# Mutations in a nanobody designed against a MarR family transcriptional regulator

Target, a MarR family transcriptional regulator or one domain of it: MKARPEFRDRAEVDVTVLDALVGRPDDGMTVLELRAHVDADIDDIEDALSNLKADGLIDVNDEGGTLRIYPADRVVPDPTEQPETERSVIDSIRDRLGL

Starting nanobody, numbered sequentially along the chain: QVQLQESGGGLVQAGGSLTLSCAVSGLVSRVRKMGWFRQAPGKEREFVAAINLIFDPTYYTDSVKGRFTISRDNAKNTVFLQMNSLKPEDTAVYYCAAARYSYLKNVGDESEYDYWGQGTQVTVSS

Backbone model:
Amino acid sequence: MKARPEFRDRAEVDVTVLDALVGRPDDGMTVLELRAHVDADIDDIEDALSNLKADGLIDVNDEGGTLRIYPADRVVPDPTEQPETERSVIDSIRDRLGL
Amino acid sequence: QVQLQESGGGLVQAGGSLTLSCAVSGLVSRVRKMGWFRQAPGKEREFVAAINLIFDPTYYTDSVKGRFTISRDNAKNTVFLQMNSLKPEDTAVYYCAAARYSYLKNVGDESEYDYWGQGTQVTVSS
Repeated sequence: MKARPEFRDRAEVDVTVLDALVGRPDDGMTVLELRAHVDADIDDIEDALSNLKADGLIDVNDEGGTLRIYPADRVVPDPTEQPETERSVIDSIRDRLGL
Repeated sequence: QVQLQESGGGLVQAGGSLTLSCAVSGLVSRVRKMGWFRQAPGKEREFVAAINLIFDPTYYTDSVKGRFTISRDNAKNTVFLQMNSLKPEDTAVYYCAAARYSYLKNVGDESEYDYWGQGTQVTVSS
């Protein structure tokens, strides 16, 4: 699962980190788990986390001195959500079939 | 390169308060954790406090909890240590330290910190 489209116009590593978190939004990830999961330099991952935190796109929970990072709710797509363009196409097809 | 400069040390009576400052210069965007350590005469340097600069959690050694507060001012690239209810046993040279990475397994481990200041003396008289 990938972050919503409106949050993807940013550095590639930022998007890659955000997508990793969106893939397990309820479990979260530590920085070390992100190092193992994301194919990027640790410095680039740390920069991405700083950027995402500053933009309010991630949250953190402190679990006994270990920080777990979660995506903000607004970046996680709703599976039932449809782009407006797809809805318009669906409506056009429905009209042609006489529904 | 990162450079750290402590200030605010001095002589204070027991029960008093003092604020230490640590100004960060150079590649400040590469500093993701800051800490304070202290070394009393004849003792090993010990952990006092730390702050994660990405996510903001703070950590303290037990002997200072409730008396010391670590904080930051992002606009000035400065970290502070507010020391209240000072005791003679708080007498030490206080060092500011900075870490390149936000994750630390042992926040009190000196080897986790990449940059160090020169220290500022705090003396608490009875």

All structures and binding outcomes here are computed predictions, and none has been measured experimentally.

## Y101L + Y103F

The model says Y101L + Y103F leaves the interface intact. In CDR3, leucine replaces tyrosine against target I42. F103 keeps the nonpolar contacts with target V31 and L32 but loses I42 and, lacking a hydroxyl, the hydrogen bond to target R35. Neither tyrosine appears essential. The starting design remains the baseline.

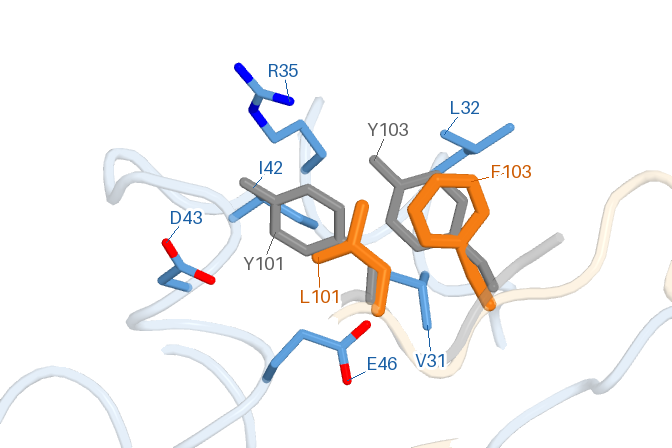
Y101L + Y103F near target V31, L32, R35 and I42, with old side chains gray, new ones orange and target residues blue. Dashes in these pictures mark polar contacts in a single prediction; the text counts only contacts that most of the models share.

## R32T + S102H

If the binder undergoes R32T + S102H, its complex is predicted to form far less readily. In the baseline, R32 in CDR1 forms salt bridges with target D43 and D47, and S102 in CDR3 hydrogen-bonds to target E46. The variant cannot be placed reliably, so either change to this polar network could be responsible.

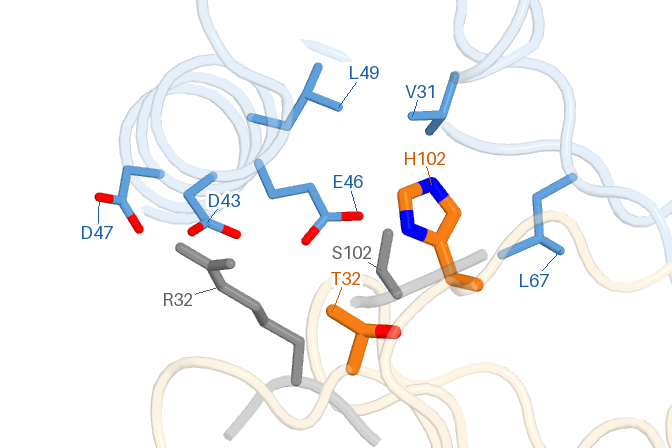
R32T + S102H near target D43, E46 and D47.

## Y101I + S102R

With Y101I + S102R, predicted binding drops sharply, and the modelled arrangement is uncertain. These CDR3 positions originally meet target I42 and E46. Arginine would complement the glutamate's charge, but may be too large for the space serine occupies.

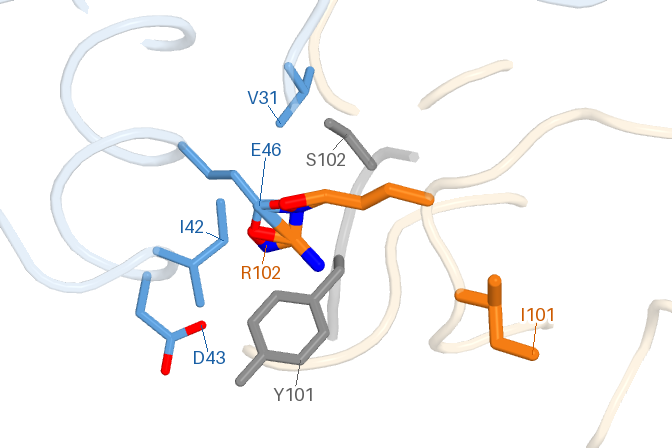
Y101I + S102R near target I42 and E46.

## V28T + P57V + Y103F + K105E

According to the model, V28T + P57V + Y103F + K105E greatly strengthens the interface. In CDR2, V57 rests against target L67, which proline only grazed. In CDR3, E105 gains contact with target L32, and F103 again keeps target V31 and L32. T28 in CDR1, like the valine before it, makes no lasting contact.

Binder I54 also reaches target K53, while R100 loses its salt bridge to target D43. Broader packing may explain the gain, but no mutation is isolated. This variant becomes the baseline.

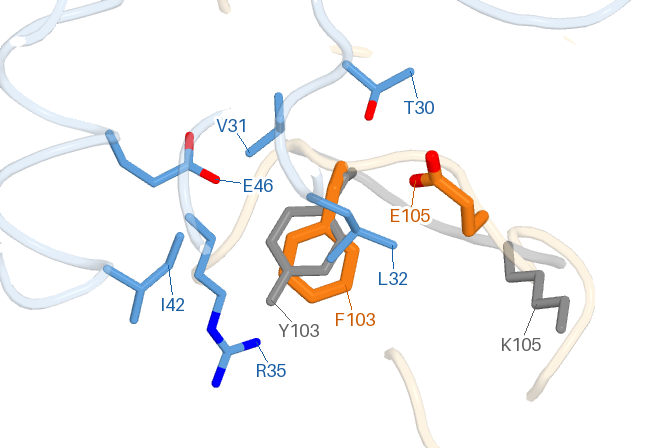
Y103F + K105E near target V31, L32 and R35.

## K33A + Y101L

After K33A + Y101L, the complex is expected to form more readily. CDR1 position 33 has no stable contact before or after, and L101 keeps tyrosine's contacts with target I42 and E46. Binder F103 now reaches target L67 and I69, while F55 trades target I69 for D59. The smaller side chains may let the loops settle differently. Both mutations enter the baseline.

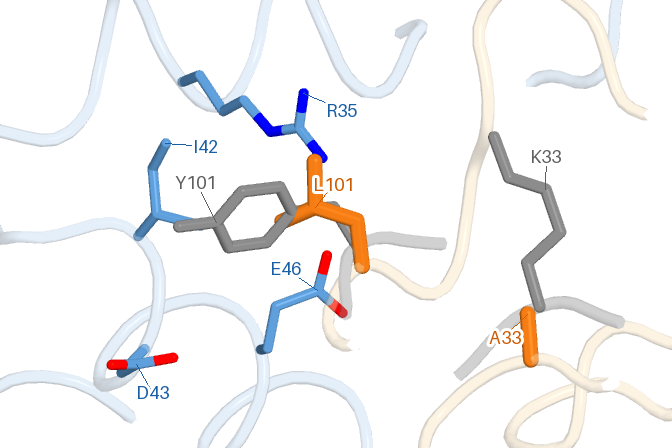
K33A + Y101L near target I42 and E46.

## R32Y + I54D + F55L + L101N

Applying R32Y + I54D + F55L + L101N sharply lowers predicted binding and leaves no reliable placement. In the baseline, I54 in CDR2 lies against target L49, S50 and K53, and its neighbour F55 covers target K53 and strand residues I58, D59 and V60. The variant makes two hydrophobic contact residues polar, shrinks F55 and removes the R32 charge, any of which could contribute.

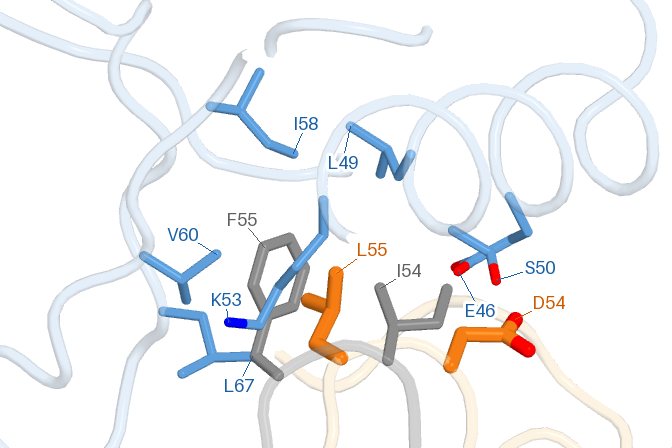
I54D + F55L near target L49, S50, K53, I58 and V60.

## R32N + S102H

The model indicates that R32N + S102H greatly weakens the interface. N32 exchanges the salt bridges to target D43 and D47 for a hydrogen bond to target E46. H102 also bonds to E46, but serine's backbone hydrogen bond is lost, suggesting that the bulkier ring shifts the loop.

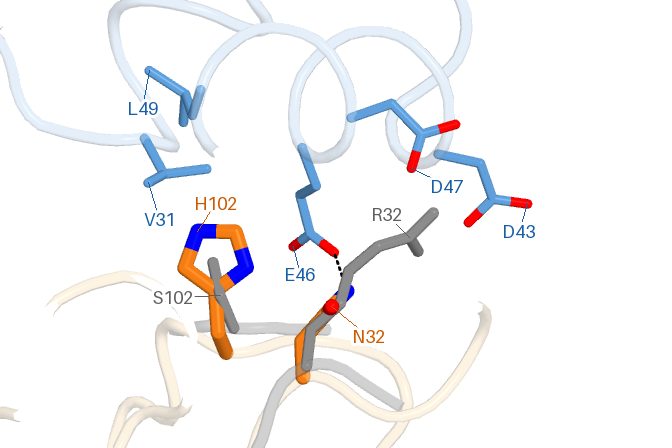
R32N + S102H near target D43, E46 and D47.

## I54L + Y59D

If the binder carries I54L + Y59D, the modelled complex forms much less readily. L54 still meets target L49, S50 and K53, and position 59 in CDR2 loses only a marginal contact with target L67. These contacts do not explain the size of the loss. Leucine's different branching or a new negative charge near an acidic target may matter.

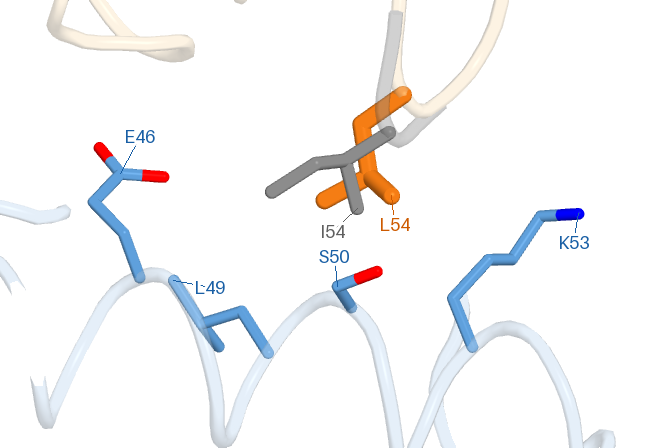
I54L near target L49, S50 and K53.

## R30S + M34N + I54G + L101F

Under R30S + M34N + I54G + L101F, computed binding falls steeply, with no dependable placement. Serine cannot keep the baseline salt bridge from R30 in CDR1 to target D43, glycine removes the side chain facing target L49, and phenylalanine adds bulk beside target I42. M34 has no stable target contact, though it may support the nanobody's fold.

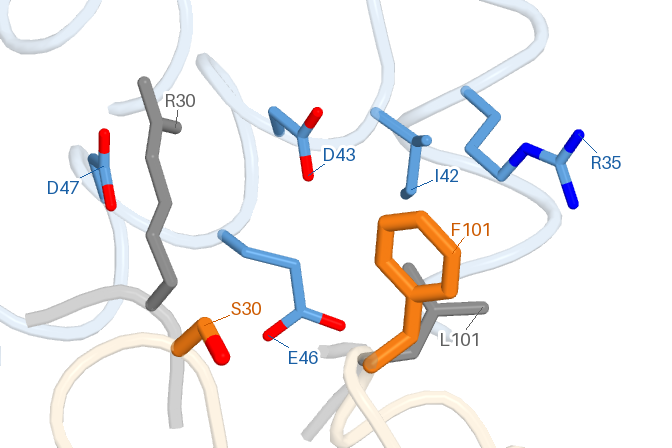
R30S + L101F near target I42, D43 and E46.

## I54G + L101F

The model says I54G + L101F severely weakens the interface, again leaving the binder's position unresolved. This pair is therefore sufficient without the changes at 30 and 34. Since tyrosine was accommodated at 101, losing the I54 side chain against the target helix is the likelier cause.

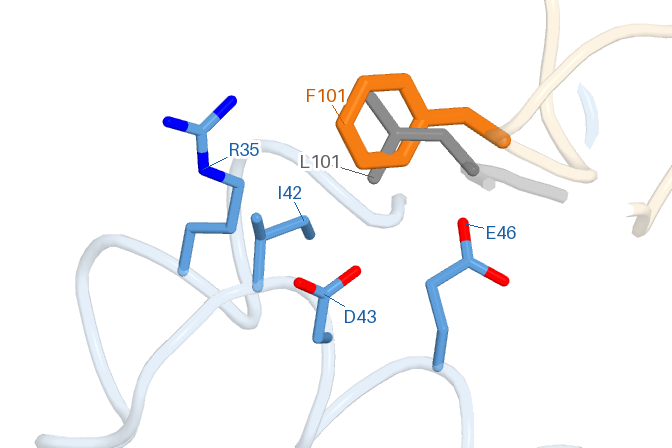
L101F near target I42 and E46.

## I54D + F55M + S102T + F103L

With I54D + F55M + S102T + F103L, the complex is predicted to form far less readily, and its geometry is uncertain. Aspartate puts a charge beside target L49, and threonine adds a branch beside target E46. Both aromatic rings also go, including F103 against target V31, L67 and I69. The effects cannot be separated.

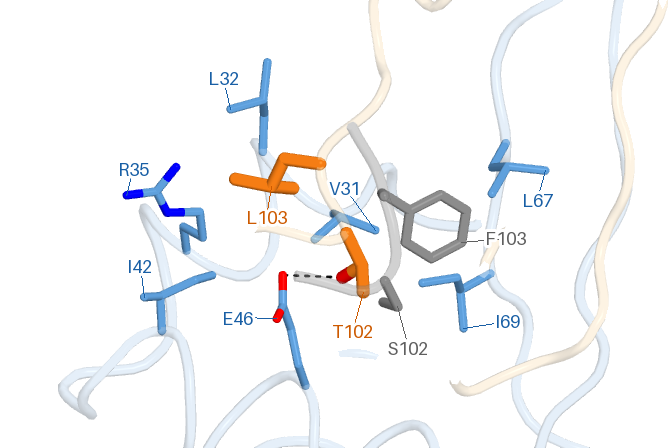
S102T + F103L near target V31, E46, L67 and I69.

## R30L + R100N

If R30L + R100N is applied, predicted binding stays flat. In the current baseline, both R30 and the CDR3 residue R100 form salt bridges with target D43, and neither replacement holds a contact. Binder L101 also loses target I42. These bridges appear dispensable, perhaps because R32 still pairs with D43. The baseline is unchanged.

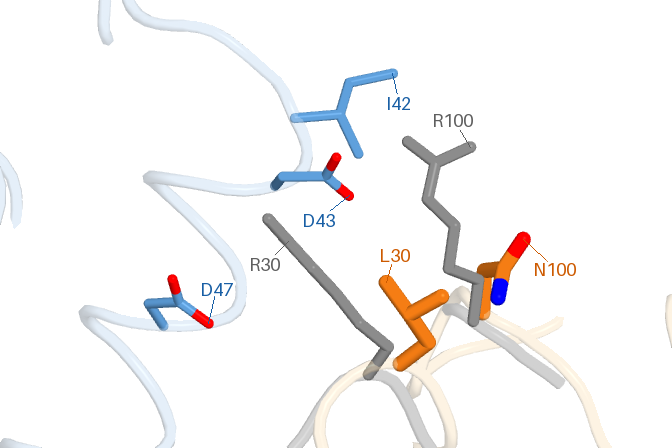
R30L + R100N near target I42, D43 and D47.

## L101V + S102Y

In the model, L101V + S102Y greatly weakens the interface. The shorter V101 loses target I42 and only brushes target E46. Y102 keeps the backbone hydrogen bond to E46 but not serine's additional one, and binder R32 loses its bridge to target D43. Crowding at 102 and reduced reach at 101 are both plausible causes.

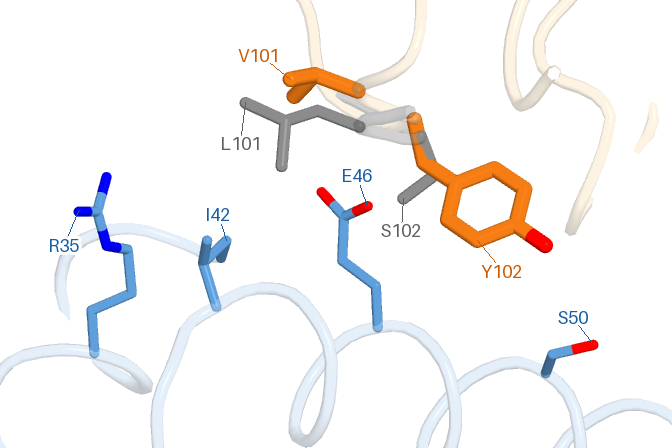
L101V + S102Y near target I42 and E46.

## R32N + R100K

If the binder undergoes R32N + R100K, its complex is expected to form about as readily. Both positions lose their salt bridges, with N32 hydrogen-bonding to target E46 and K100 barely reaching it. Binder R30 may compensate through a new salt bridge to target D47 and a hydrogen bond to target S50. Tolerance of R32N here points to S102H as the main liability in R32N + S102H. The baseline stands.

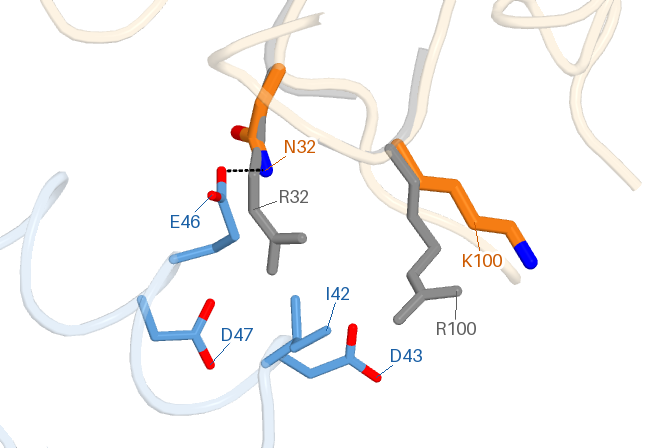
R32N + R100K near target D43, E46 and D47.

## R30I + I54T + Y59I + S102H

Predicted binding goes down sharply with R30I + I54T + Y59I + S102H, and no trustworthy arrangement emerges. Positions 30 and 59 give up residues that contacted target D43 and, faintly, L67. Stronger suspects are the smaller, polar T54 facing target L49 and the return of histidine beside target E46.

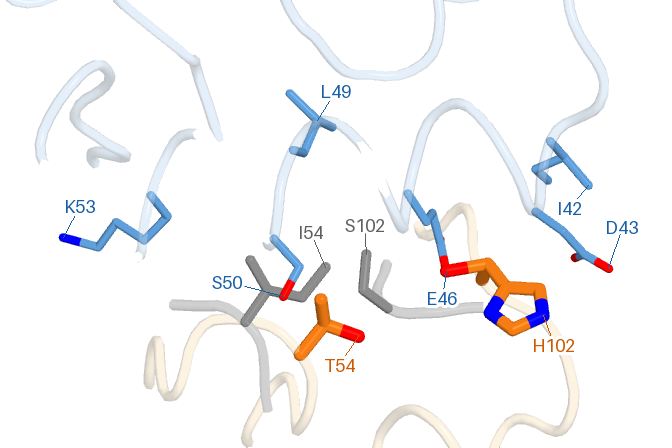
I54T + S102H near target E46, L49, S50 and K53.

## R32P + S102K

The model finds that R32P + S102K greatly weakens the interface, and it cannot place the binder with confidence. Proline removes the charge facing target D43 and D47 and may distort CDR1. Lysine, like arginine earlier, may be too long at 102 to benefit from the charge of target E46.

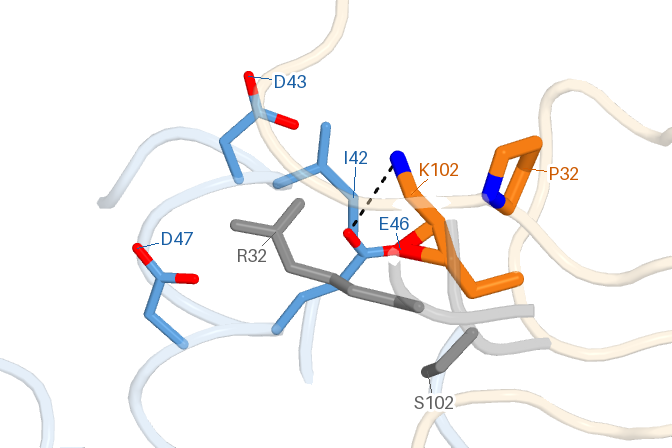
R32P + S102K near target D43, E46 and D47.

## F55G + Y59L

After F55G + Y59L, the complex is computed to form much less readily, with no settled orientation. Glycine removes the ring spanning target K53, I58, D59 and V60. That is probably the larger loss, although binder Y59 may matter more than its faint contact with target L67 suggests.

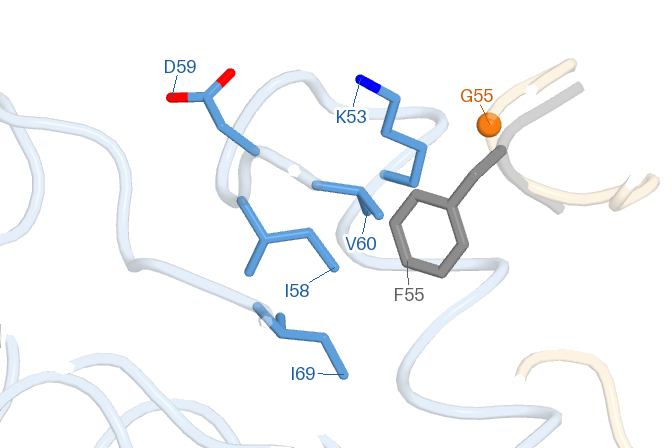
F55G near target K53, I58, D59 and V60.

## V57I + V107P

If V57I + V107P is applied, predicted binding goes up. The longer I57 keeps target L67 and adds target V60, extending hydrophobic contact across the strands. Position 107 has no stable contact before or after, but proline may stiffen CDR3, so either mutation could contribute. Both are retained.

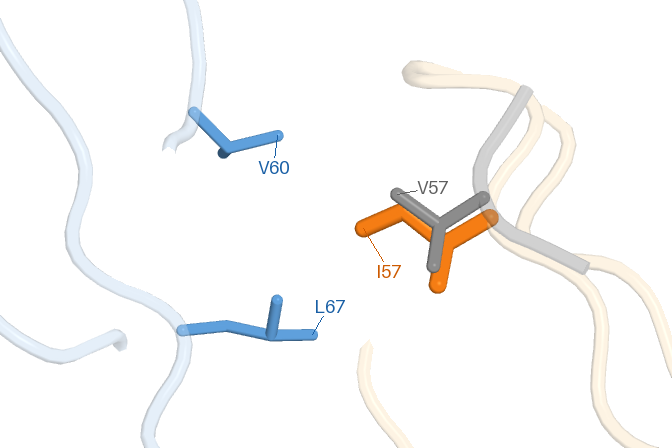
V57I near target V60 and L67.

## Final design and target preferences

The best design is the last variant, carrying V28T + K33A + P57I + Y101L + Y103F + K105E + V107P relative to the start. It has a confidently modelled interface and far better predicted binding.

Final sequence: QVQLQESGGGLVQAGGSLTLSCAVSGLTSRVRAMGWFRQAPGKEREFVAAINLIFDITYYTDSVKGRFTISRDNAKNTVFLQMNSLKPEDTAVYYCAAARLSFLENPGDESEYDYWGQGTQVTVSS

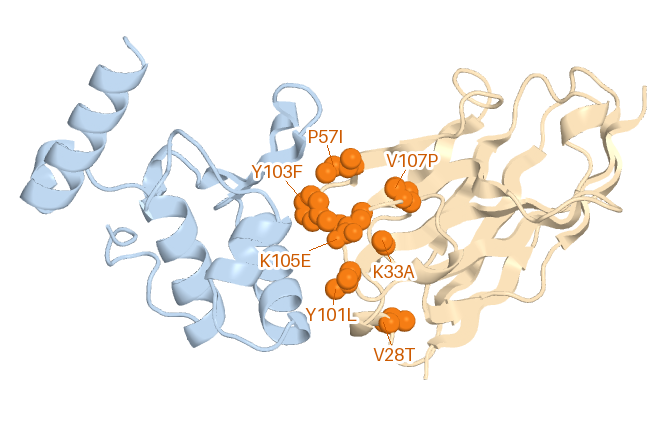
The final complex, with the target pale blue, the binder pale orange and side chains that differ from the start as orange spheres.

The predictions favor broad hydrophobic coverage of the target's strands and adjoining helices. Binder F55, I57 and F103 together cover target I58, V60, L67, I69 and V31, supporting aromatic rings at 55 and 103 and a branched aliphatic residue at 57. Isoleucine suits position 54 against target L49, S50 and K53, and leucine suits 101 beside target I42.

At the target's acidic helix, the predictions favor a small serine at binder 102, hydrogen-bonded to target E46, and some positive charge facing target D43 and D47. Binder R32 and R100 supply that charge in the final design, though no single arginine appears indispensable.

The changes to avoid are larger residues at 102, even positively charged ones, small or polar residues at 54, and loss of the ring at 55. Every variant that alters I54, F55, Y59 or S102 is predicted to bind far worse, although each carries other mutations, so these positional preferences remain inferences.